Client: My target is a response regulator receiver domain-containing protein from Sanguibacter. The site is a mostly helical surface with adjoining loops.

Target sequence: MNQHTNTPPADHAGVYHLVAPIAVVVEDDADIRALIETILVRAGMQVHTASTAAEGIALTSRIIPDVVTIDIGLPDADGLDVAAFLRDLTPTRDIPILMISANANAIDMERARSRGAEAYLSKPFRPRELRDRVLSLLAVAAAPLPKKFSAAQCPSECVTGAAAS

Starting nanobody: QVQLVESGGGLVQAGGSLRLSCAASGRTEGILLAGWFRQAPGKEREFVAVVAWDGGSTDYAHSVKGRFTISRDNAKNTVYLQMNSLKPEDTAVYYCAVLQSSPGGGPYTYWGQGTQVTVSS

Predicted starting complex, target first:
Amino acid sequence: MNQHTNTPPADHAGVYHLVAPIAVVVEDDADIRALIETILVRAGMQVHTASTAAEGIALTSRIIPDVVTIDIGLPDADGLDVAAFLRDLTPTRDIPILMISANANAIDMERARSRGAEAYLSKPFRPRELRDRVLSLLAVAAAPLPKKFSAAQCPSECVTGAAAS
Amino acid sequence: QVQLVESGGGLVQAGGSLRLSCAASGRTEGILLAGWFRQAPGKEREFVAVVAWDGGSTDYAHSVKGRFTISRDNAKNTVYLQMNSLKPEDTAVYYCAVLQSSPGGGPYTYWGQGTQVTVSS
Repeated sequence: MNQHTNTPPADHAGVYHLVAPIAVVVEDDADIRALIETILVRAGMQVHTASTAAEGIALTSRIIPDVVTIDIGLPDADGLDVAAFLRDLTPTRDIPILMISANANAIDMERARSRGAEAYLSKPFRPRELRDRVLSLLAVAAAPLPKKFSAAQCPSECVTGAAAS
Repeated sequence: QVQLVESGGGLVQAGGSLRLSCAASGRTEGILLAGWFRQAPGKEREFVAVVAWDGGSTDYAHSVKGRFTISRDNAKNTVYLQMNSLKPEDTAVYYCAVLQSSPGGGPYTYWGQGTQVTVSS
């Protein structure tokens, strides 16, 4: 575990290489794709976009991002199938996935849960909702899991005790 | 369920070509995505190419884009990887994978056994 949690200002670092979190956004609607990109860039992330399932799989496999957002309605595949496929590949298996859907019915939510998606966001969404969900996924993924507490005694939030900042 | 058998690997000189095949048998209905992956000794398995079964959308790892082509033949239930302009760094075991829907759950990813490709300089 890295004991150095301080983030130096970019000006102080000189040749400082701040590693912004990397997101991949898979969304076929150009306007929604641009909106999501803008929201996440403003949140301090480096963002790469894809407009099809095939492109999303290739991009995620190349980049190995810190988070992926996937629209369920893609032109060449169901986004939940993309999530399932990524879960079966060792390099991408553990990347947190946010599913985004225009249809917030119980069937799609159940399917997302059964495919292991970490979170689900319905359209329309407020920019703050998207940002906060993605930042929350990043905070959980970055926290080390305690030994012996990951599943049985404290399934989610107890390791991080402190508010994310 | 689907069973996958890769073939077409072998030894080839740099600059050469090979065509890999992945024959699907058993239950071949419900294929959603198909892809090729490769693993060199001592390295993690890496993505090579993917095709979406509906519509035929494709994409590739940057290291192979422009040299490799993934395709499918629905009549033969076969996925292909045409590999041109081969380089020694393409040496690996190549695996086919498909994501297939299942009535009782799923979908699930199924893998072939792999076929060796060796590119000599």

Consultant: The site has a hydrophobic centre, target Ile57, Phe85 and Leu89, among charged residues. Every structure and binding verdict here is computed, not measured. Numbering runs sequentially along each chain, without an antibody scheme. Each round mutates the template, meaning the best binder so far, and is judged against it.

Client: If we change threonine 109 to arginine, do we lose affinity?

Consultant: Yes, predicted affinity falls sharply. In the binder's CDR3, Thr109 rests against target Asp88 and hydrogen-bonds to it. Arginine offers a complementary charge, yet no reliable complex emerges. It may be too long for such a close contact.

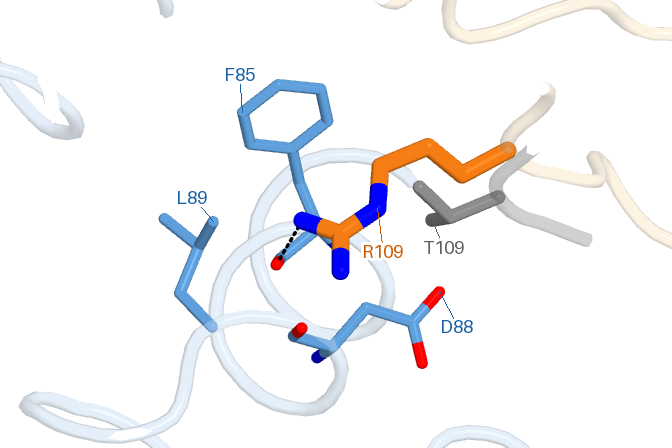
Threonine 109 to arginine, with the old side chain gray, the new one orange, and target Phe85, Asp88 and Leu89 blue. These views use one predicted model apiece and draw its polar contacts as dashes; the description keeps to bonds found in a majority of the models.

Client: Weaker or stronger: the binder with serine 57 to valine and leucine 99 to tyrosine?

Consultant: Much weaker in the prediction, with no dependable placement. Valine removes the CDR2 hydroxyl that bonds to target Asp76, while tyrosine enlarges a CDR3 side chain lying against target Asp81 and Phe85. Either or both could be responsible.

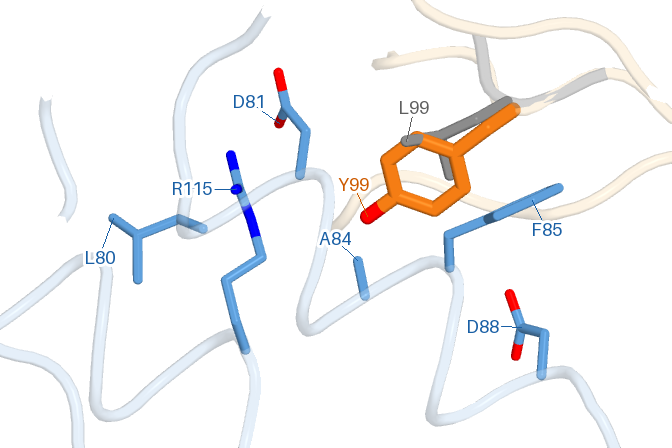
Leucine 99 to tyrosine, overlaid on the earlier pose, near target Asp81, Ala84 and Phe85.

Client: Before I order alanine 52 to arginine, does it hurt binding?

Consultant: Yes, predicted binding suffers badly. The binder's small Ala52, in CDR2, sits against target Asp76. With arginine, the binding position becomes uncertain, which suggests too little room to exploit the opposite charges.

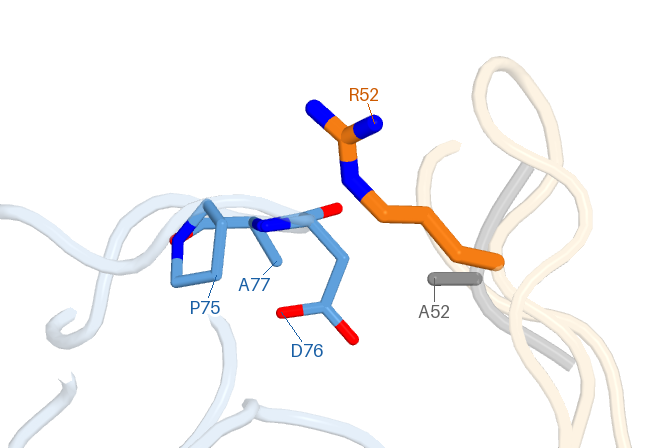
Alanine 52 to arginine, overlaid on the earlier pose, near target Pro75, Asp76 and Ala77.

Client: What verdict would you give proline 107 to valine?

Consultant: Unfavourable; modelled binding goes far down. Either side chain at this CDR3 position touches target Arg115, so the contacts don't explain the loss. Proline's ring restricts the backbone and may hold the loop in a useful shape.

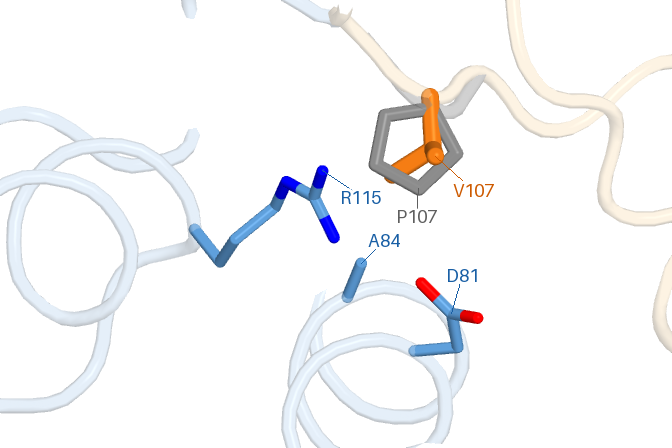
Proline 107 to valine, with the old binder overlaid on the new pose, near target Asp81, Ala84 and Arg115.

Client: Is it true that leucine 32 to threonine would leave binding unaffected?

Consultant: No, binding is predicted to rise. In CDR1, Leu32 only grazes target Asp81, whereas Thr32 hydrogen-bonds to it. A small hydroxyl side chain plausibly suits that carboxylate better than a hydrocarbon does. Target Asp81 also gains packing from binder Leu33 and a hydrogen bond from binder Ser101, while binder Pro107 now meets target Ala84. This becomes the template.

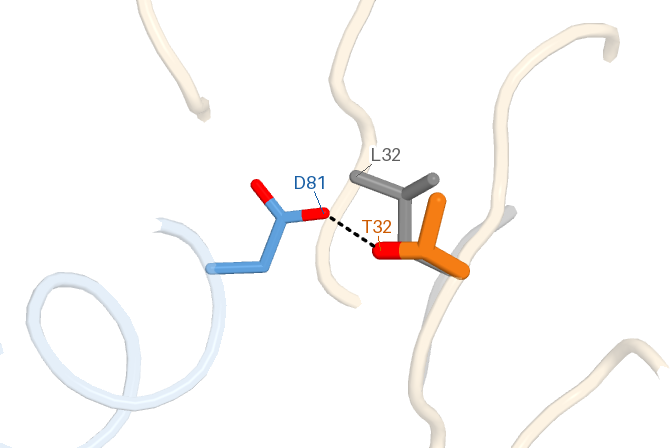
Leucine 32 to threonine beside target Asp81.

Client: Does alanine 52 to tyrosine make this binder stickier?

Consultant: No, far less sticky by computation. Alanine's contact with target Asp76 gives way to a complex that cannot be placed reliably. Both arginine and tyrosine fare badly here despite their different chemistry, so size is the likely problem.

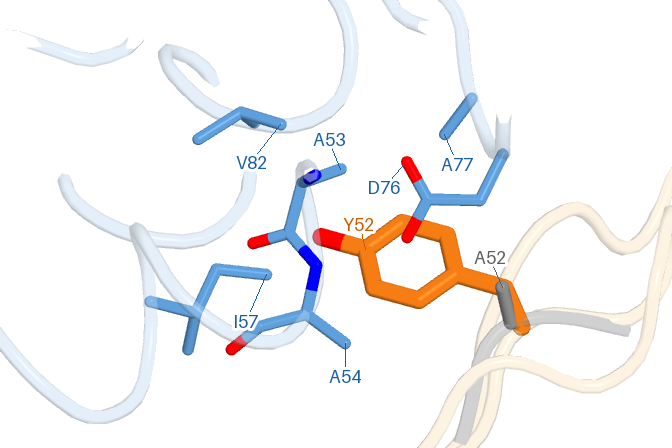
Alanine 52 to tyrosine, overlaid on the earlier pose, near target Ile57, Asp76 and Ala77.

Client: If we change leucine 33 to phenylalanine, do we lose affinity?

Consultant: Yes, predicted affinity falls. Leu33 in CDR1 nestles against target Ile57, Asp81 and Phe85. The ring keeps those and adds target Ala53, Ala77 and Val82, and binder Thr109 gains a backbone hydrogen bond to target Asp88. However, binder Thr32 loses its bond to target Asp81, which may cost more than the additions repay.

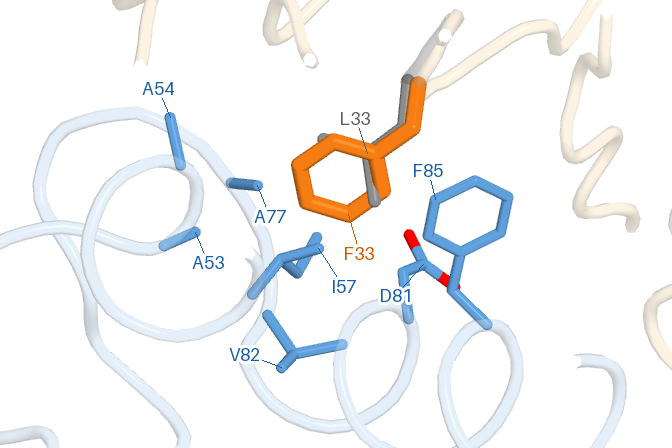
Leucine 33 to phenylalanine among target Ile57, Asp81, Val82 and Phe85.

Client: Weaker or stronger: the binder with serine 101 to alanine?

Consultant: Weaker, as modelled. Ser101 in CDR3 hydrogen-bonds to target Asp81 and Arg115, while alanine merely brushes the aspartate. Since the mutation removes just the hydroxyl, those bonds appear to be worth keeping.

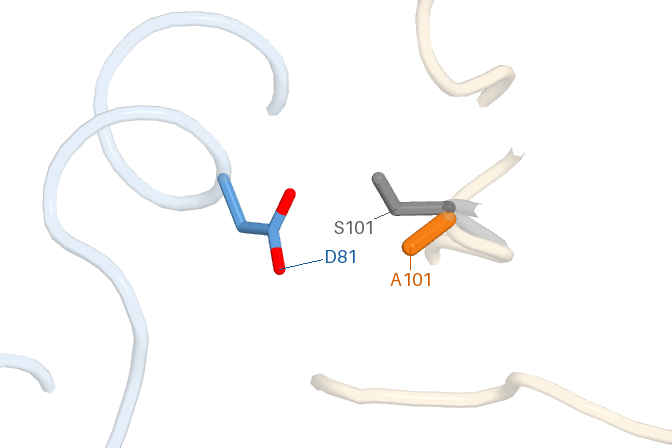
Serine 101 to alanine, with the old binder overlaid on the new pose, beside target Asp81.

Client: Before I order leucine 33 to serine with leucine 99 to valine, does the pair hurt binding?

Consultant: Yes, expected binding suffers severely, and no convincing arrangement emerges. Between them, these binder leucines cover target Ile57, Asp81, Ala84 and Phe85. Shortening both probably hollows out the hydrophobic centre, though this round cannot separate their effects.

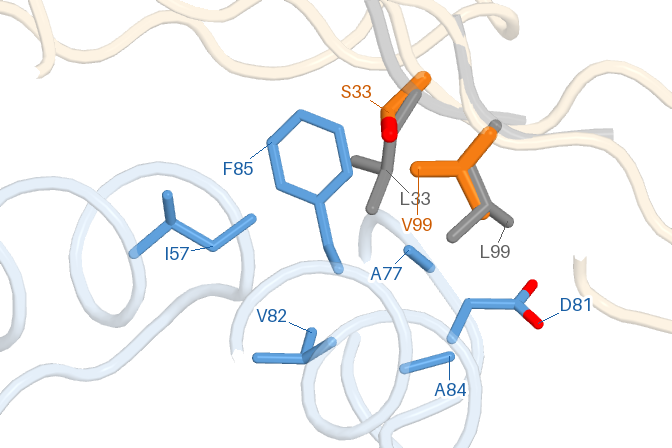
Leucine 33 to serine and leucine 99 to valine, overlaid on the earlier pose, near target Ile57, Asp81 and Phe85.

Client: What verdict would you give leucine 99 to tyrosine alone?

Consultant: Unfavourable; predicted binding goes down. Tyrosine touches the same target residues as leucine, Asp81, Ala84 and Phe85, but the binder shifts position. The larger ring may fit only by disturbing the surrounding interface.

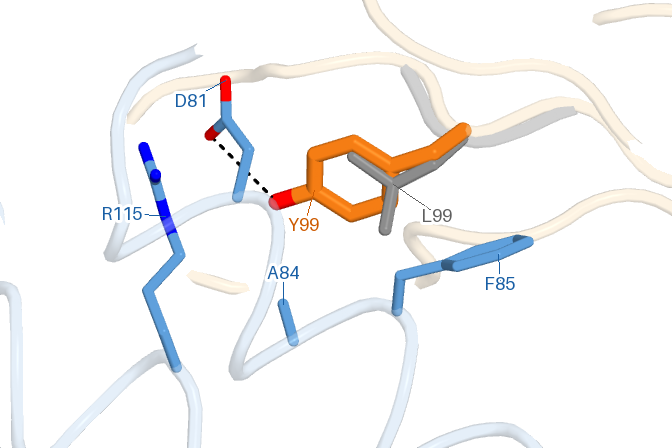
Leucine 99 to tyrosine, with the old binder overlaid on the new pose, near target Asp81, Ala84 and Phe85.

Client: Is it true that glycine 35 to leucine with leucine 99 to valine would leave binding unaffected?

Consultant: No, computed binding drops steeply. In CDR1, Gly35 hardly reaches target Phe85, while leucine presses on it and on target Ile57. Binder Val99 loses target Ala84. Binder Leu33 trades target Asp81 and Phe85 for Ala77, binder Val50 loses target Ile57, and binder Pro107 picks up target Asp81. The added bulk may displace its neighbours, but neither mutation is tested alone.

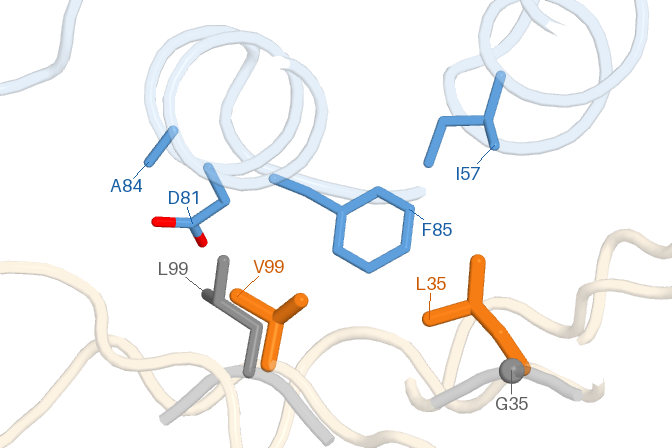
Glycine 35 to leucine and leucine 99 to valine near target Ile57, Asp81, Ala84 and Phe85.

Client: Does aspartate 59 to lysine make this binder stickier?

Consultant: No, it is predicted to be far less sticky. Asp59 in CDR2 lies against target Ala54, Glu55 and Ala58. Lysine looks attractive beside a glutamate, but it leaves the binder without a trustworthy placement. Fitting a short side chain against this helix may matter more than pairing charges.

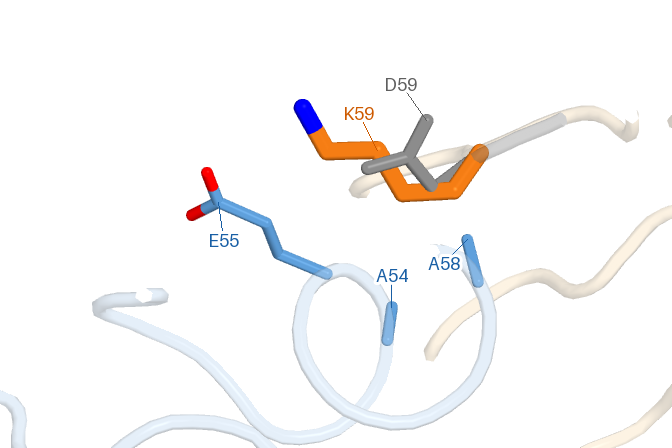
Aspartate 59 to lysine near target Ala54, Glu55 and Ala58.

Client: If we change threonine 109 to asparagine, do we lose affinity?

Consultant: Yes, modelled affinity falls. Asparagine retains both the packing and the hydrogen bond with target Asp88, so the contacts offer no explanation. Threonine's compact, branched shape might simply sit better here.

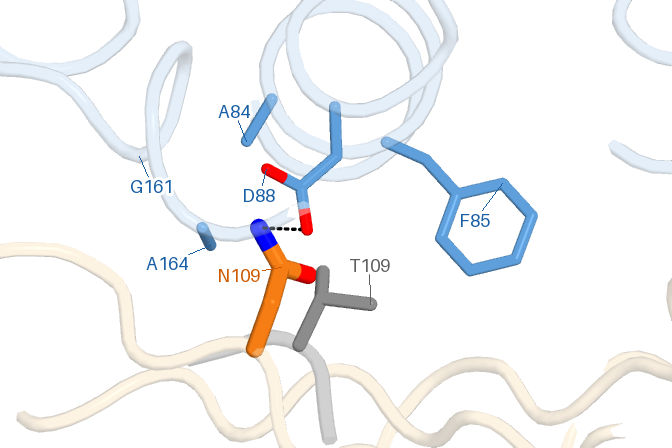
Threonine 109 to asparagine near target Ala84, Phe85 and Asp88.

Client: Weaker or stronger: the binder with serine 57 to phenylalanine?

Consultant: Much weaker by prediction, with no well-defined complex. Phenylalanine adds bulk and cannot replace serine's hydrogen bond to target Asp76. The earlier pair containing valine at this position is also consistent with a need for a small polar residue.

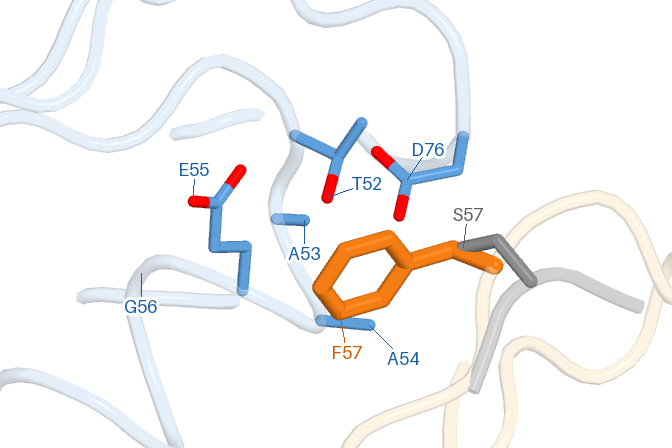
Serine 57 to phenylalanine, overlaid on the earlier pose, near target Ala53, Ala54 and Asp76.

Client: Before I order aspartate 54 to serine with tyrosine 108 to lysine, does the pair hurt binding?

Consultant: No, it actually helps predicted binding, and both mutations join the template. In CDR2, Ser54 only skims target Asp76, as the aspartate does. In CDR3, Tyr108 has no consistent contact, while Lys108 just reaches target Asp88. Removing a negative charge and adding a positive one may suit these acidic surroundings, though neither can be credited alone. Binder Thr109 also gains a backbone hydrogen bond to target Asp88.

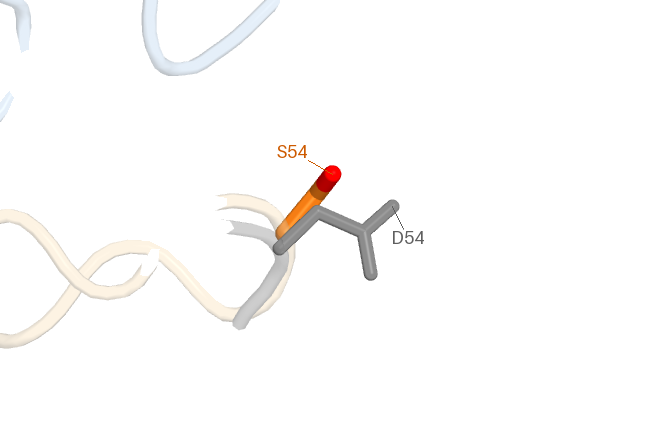
Aspartate 54 to serine, with no target residue close enough to be drawn.

Client: What verdict would you give leucine 33 to glutamate?

Consultant: Strongly unfavourable; expected binding plunges, and the binder's position is unresolved. Glutamate puts a negative charge where leucine meets target Ile57, Phe85 and Asp81. Burying it between hydrophobic groups and another acid is probably costly.

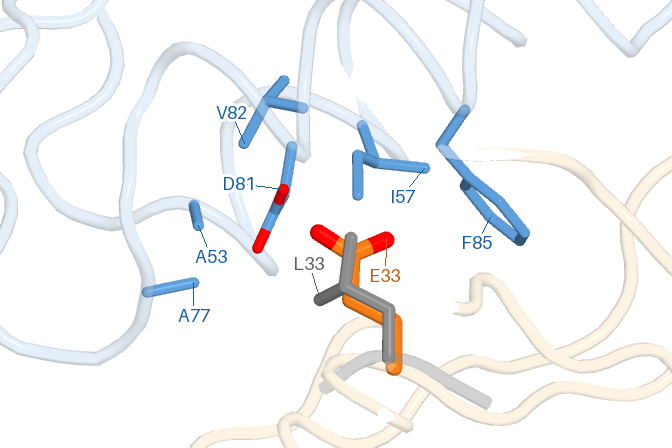
Leucine 33 to glutamate, overlaid on the earlier pose, near target Ile57, Asp81 and Phe85.

Client: Is it true that leucine 99 to phenylalanine with serine 101 to phenylalanine would leave binding unaffected?

Consultant: No, predicted binding drops. Binder Phe99 keeps leucine's partners, but binder Phe101 only leans on target Arg115, giving up the hydrogen bonds to it and to target Asp81. Binder Pro107 also loses target Ala84 and Arg115. The missing hydroxyl echoes the alanine round at position 101, although either ring could contribute.

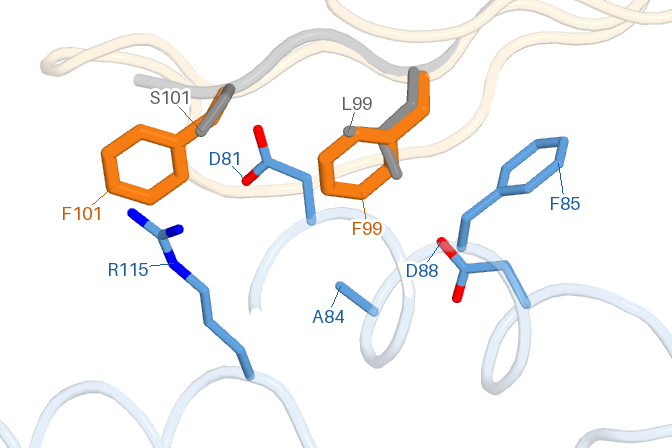
Leucine 99 to phenylalanine and serine 101 to phenylalanine near target Asp81, Ala84, Phe85 and Arg115.

Client: Which design comes out best?

Consultant: The template carrying leucine 32 to threonine, aspartate 54 to serine and tyrosine 108 to lysine. It is predicted to bind far better than the start, and its interface is modelled with confidence.

Final sequence: QVQLVESGGGLVQAGGSLRLSCAASGRTEGITLAGWFRQAPGKEREFVAVVAWSGGSTDYAHSVKGRFTISRDNAKNTVYLQMNSLKPEDTAVYYCAVLQSSPGGGPKTYWGQGTQVTVSS

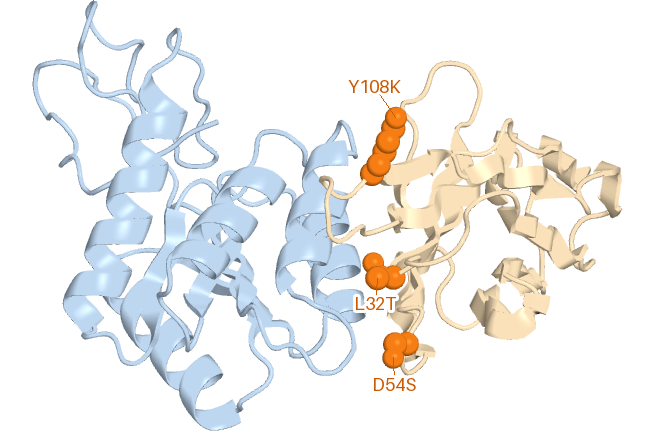
The whole final complex, with the target pale blue, the binder pale orange and side chains that differ from the start as orange spheres.

Client: So what does this target want from a binder?

Consultant: The predictions favour a hydrophobic centre of moderate bulk, with binder Leu33 and Leu99 on target Phe85 and the former also on target Ile57. Binder Phe37, Phe47, Val50 and Trp111 extend the packing, and binder His62 bonds to target Arg62, but their importance is untested.

Around that centre, they favour small hydroxyl side chains facing the target's aspartates: binder Thr32 and Ser101 at target Asp81, binder Ser57 at target Asp76, and binder Thr109 at target Asp88. They also favour keeping binder Ala52, Asp59 and Pro107, and taking Ser54 and Lys108 together at the rim.

They argue against bulk at binder positions 52 and 57, rings or buried charge in place of the central leucines, and shortening both leucines at once. Long positive residues fare badly at binder positions 52, 59 and 109 despite neighbouring acids, so at close contacts the predictions appear to put fit ahead of charge.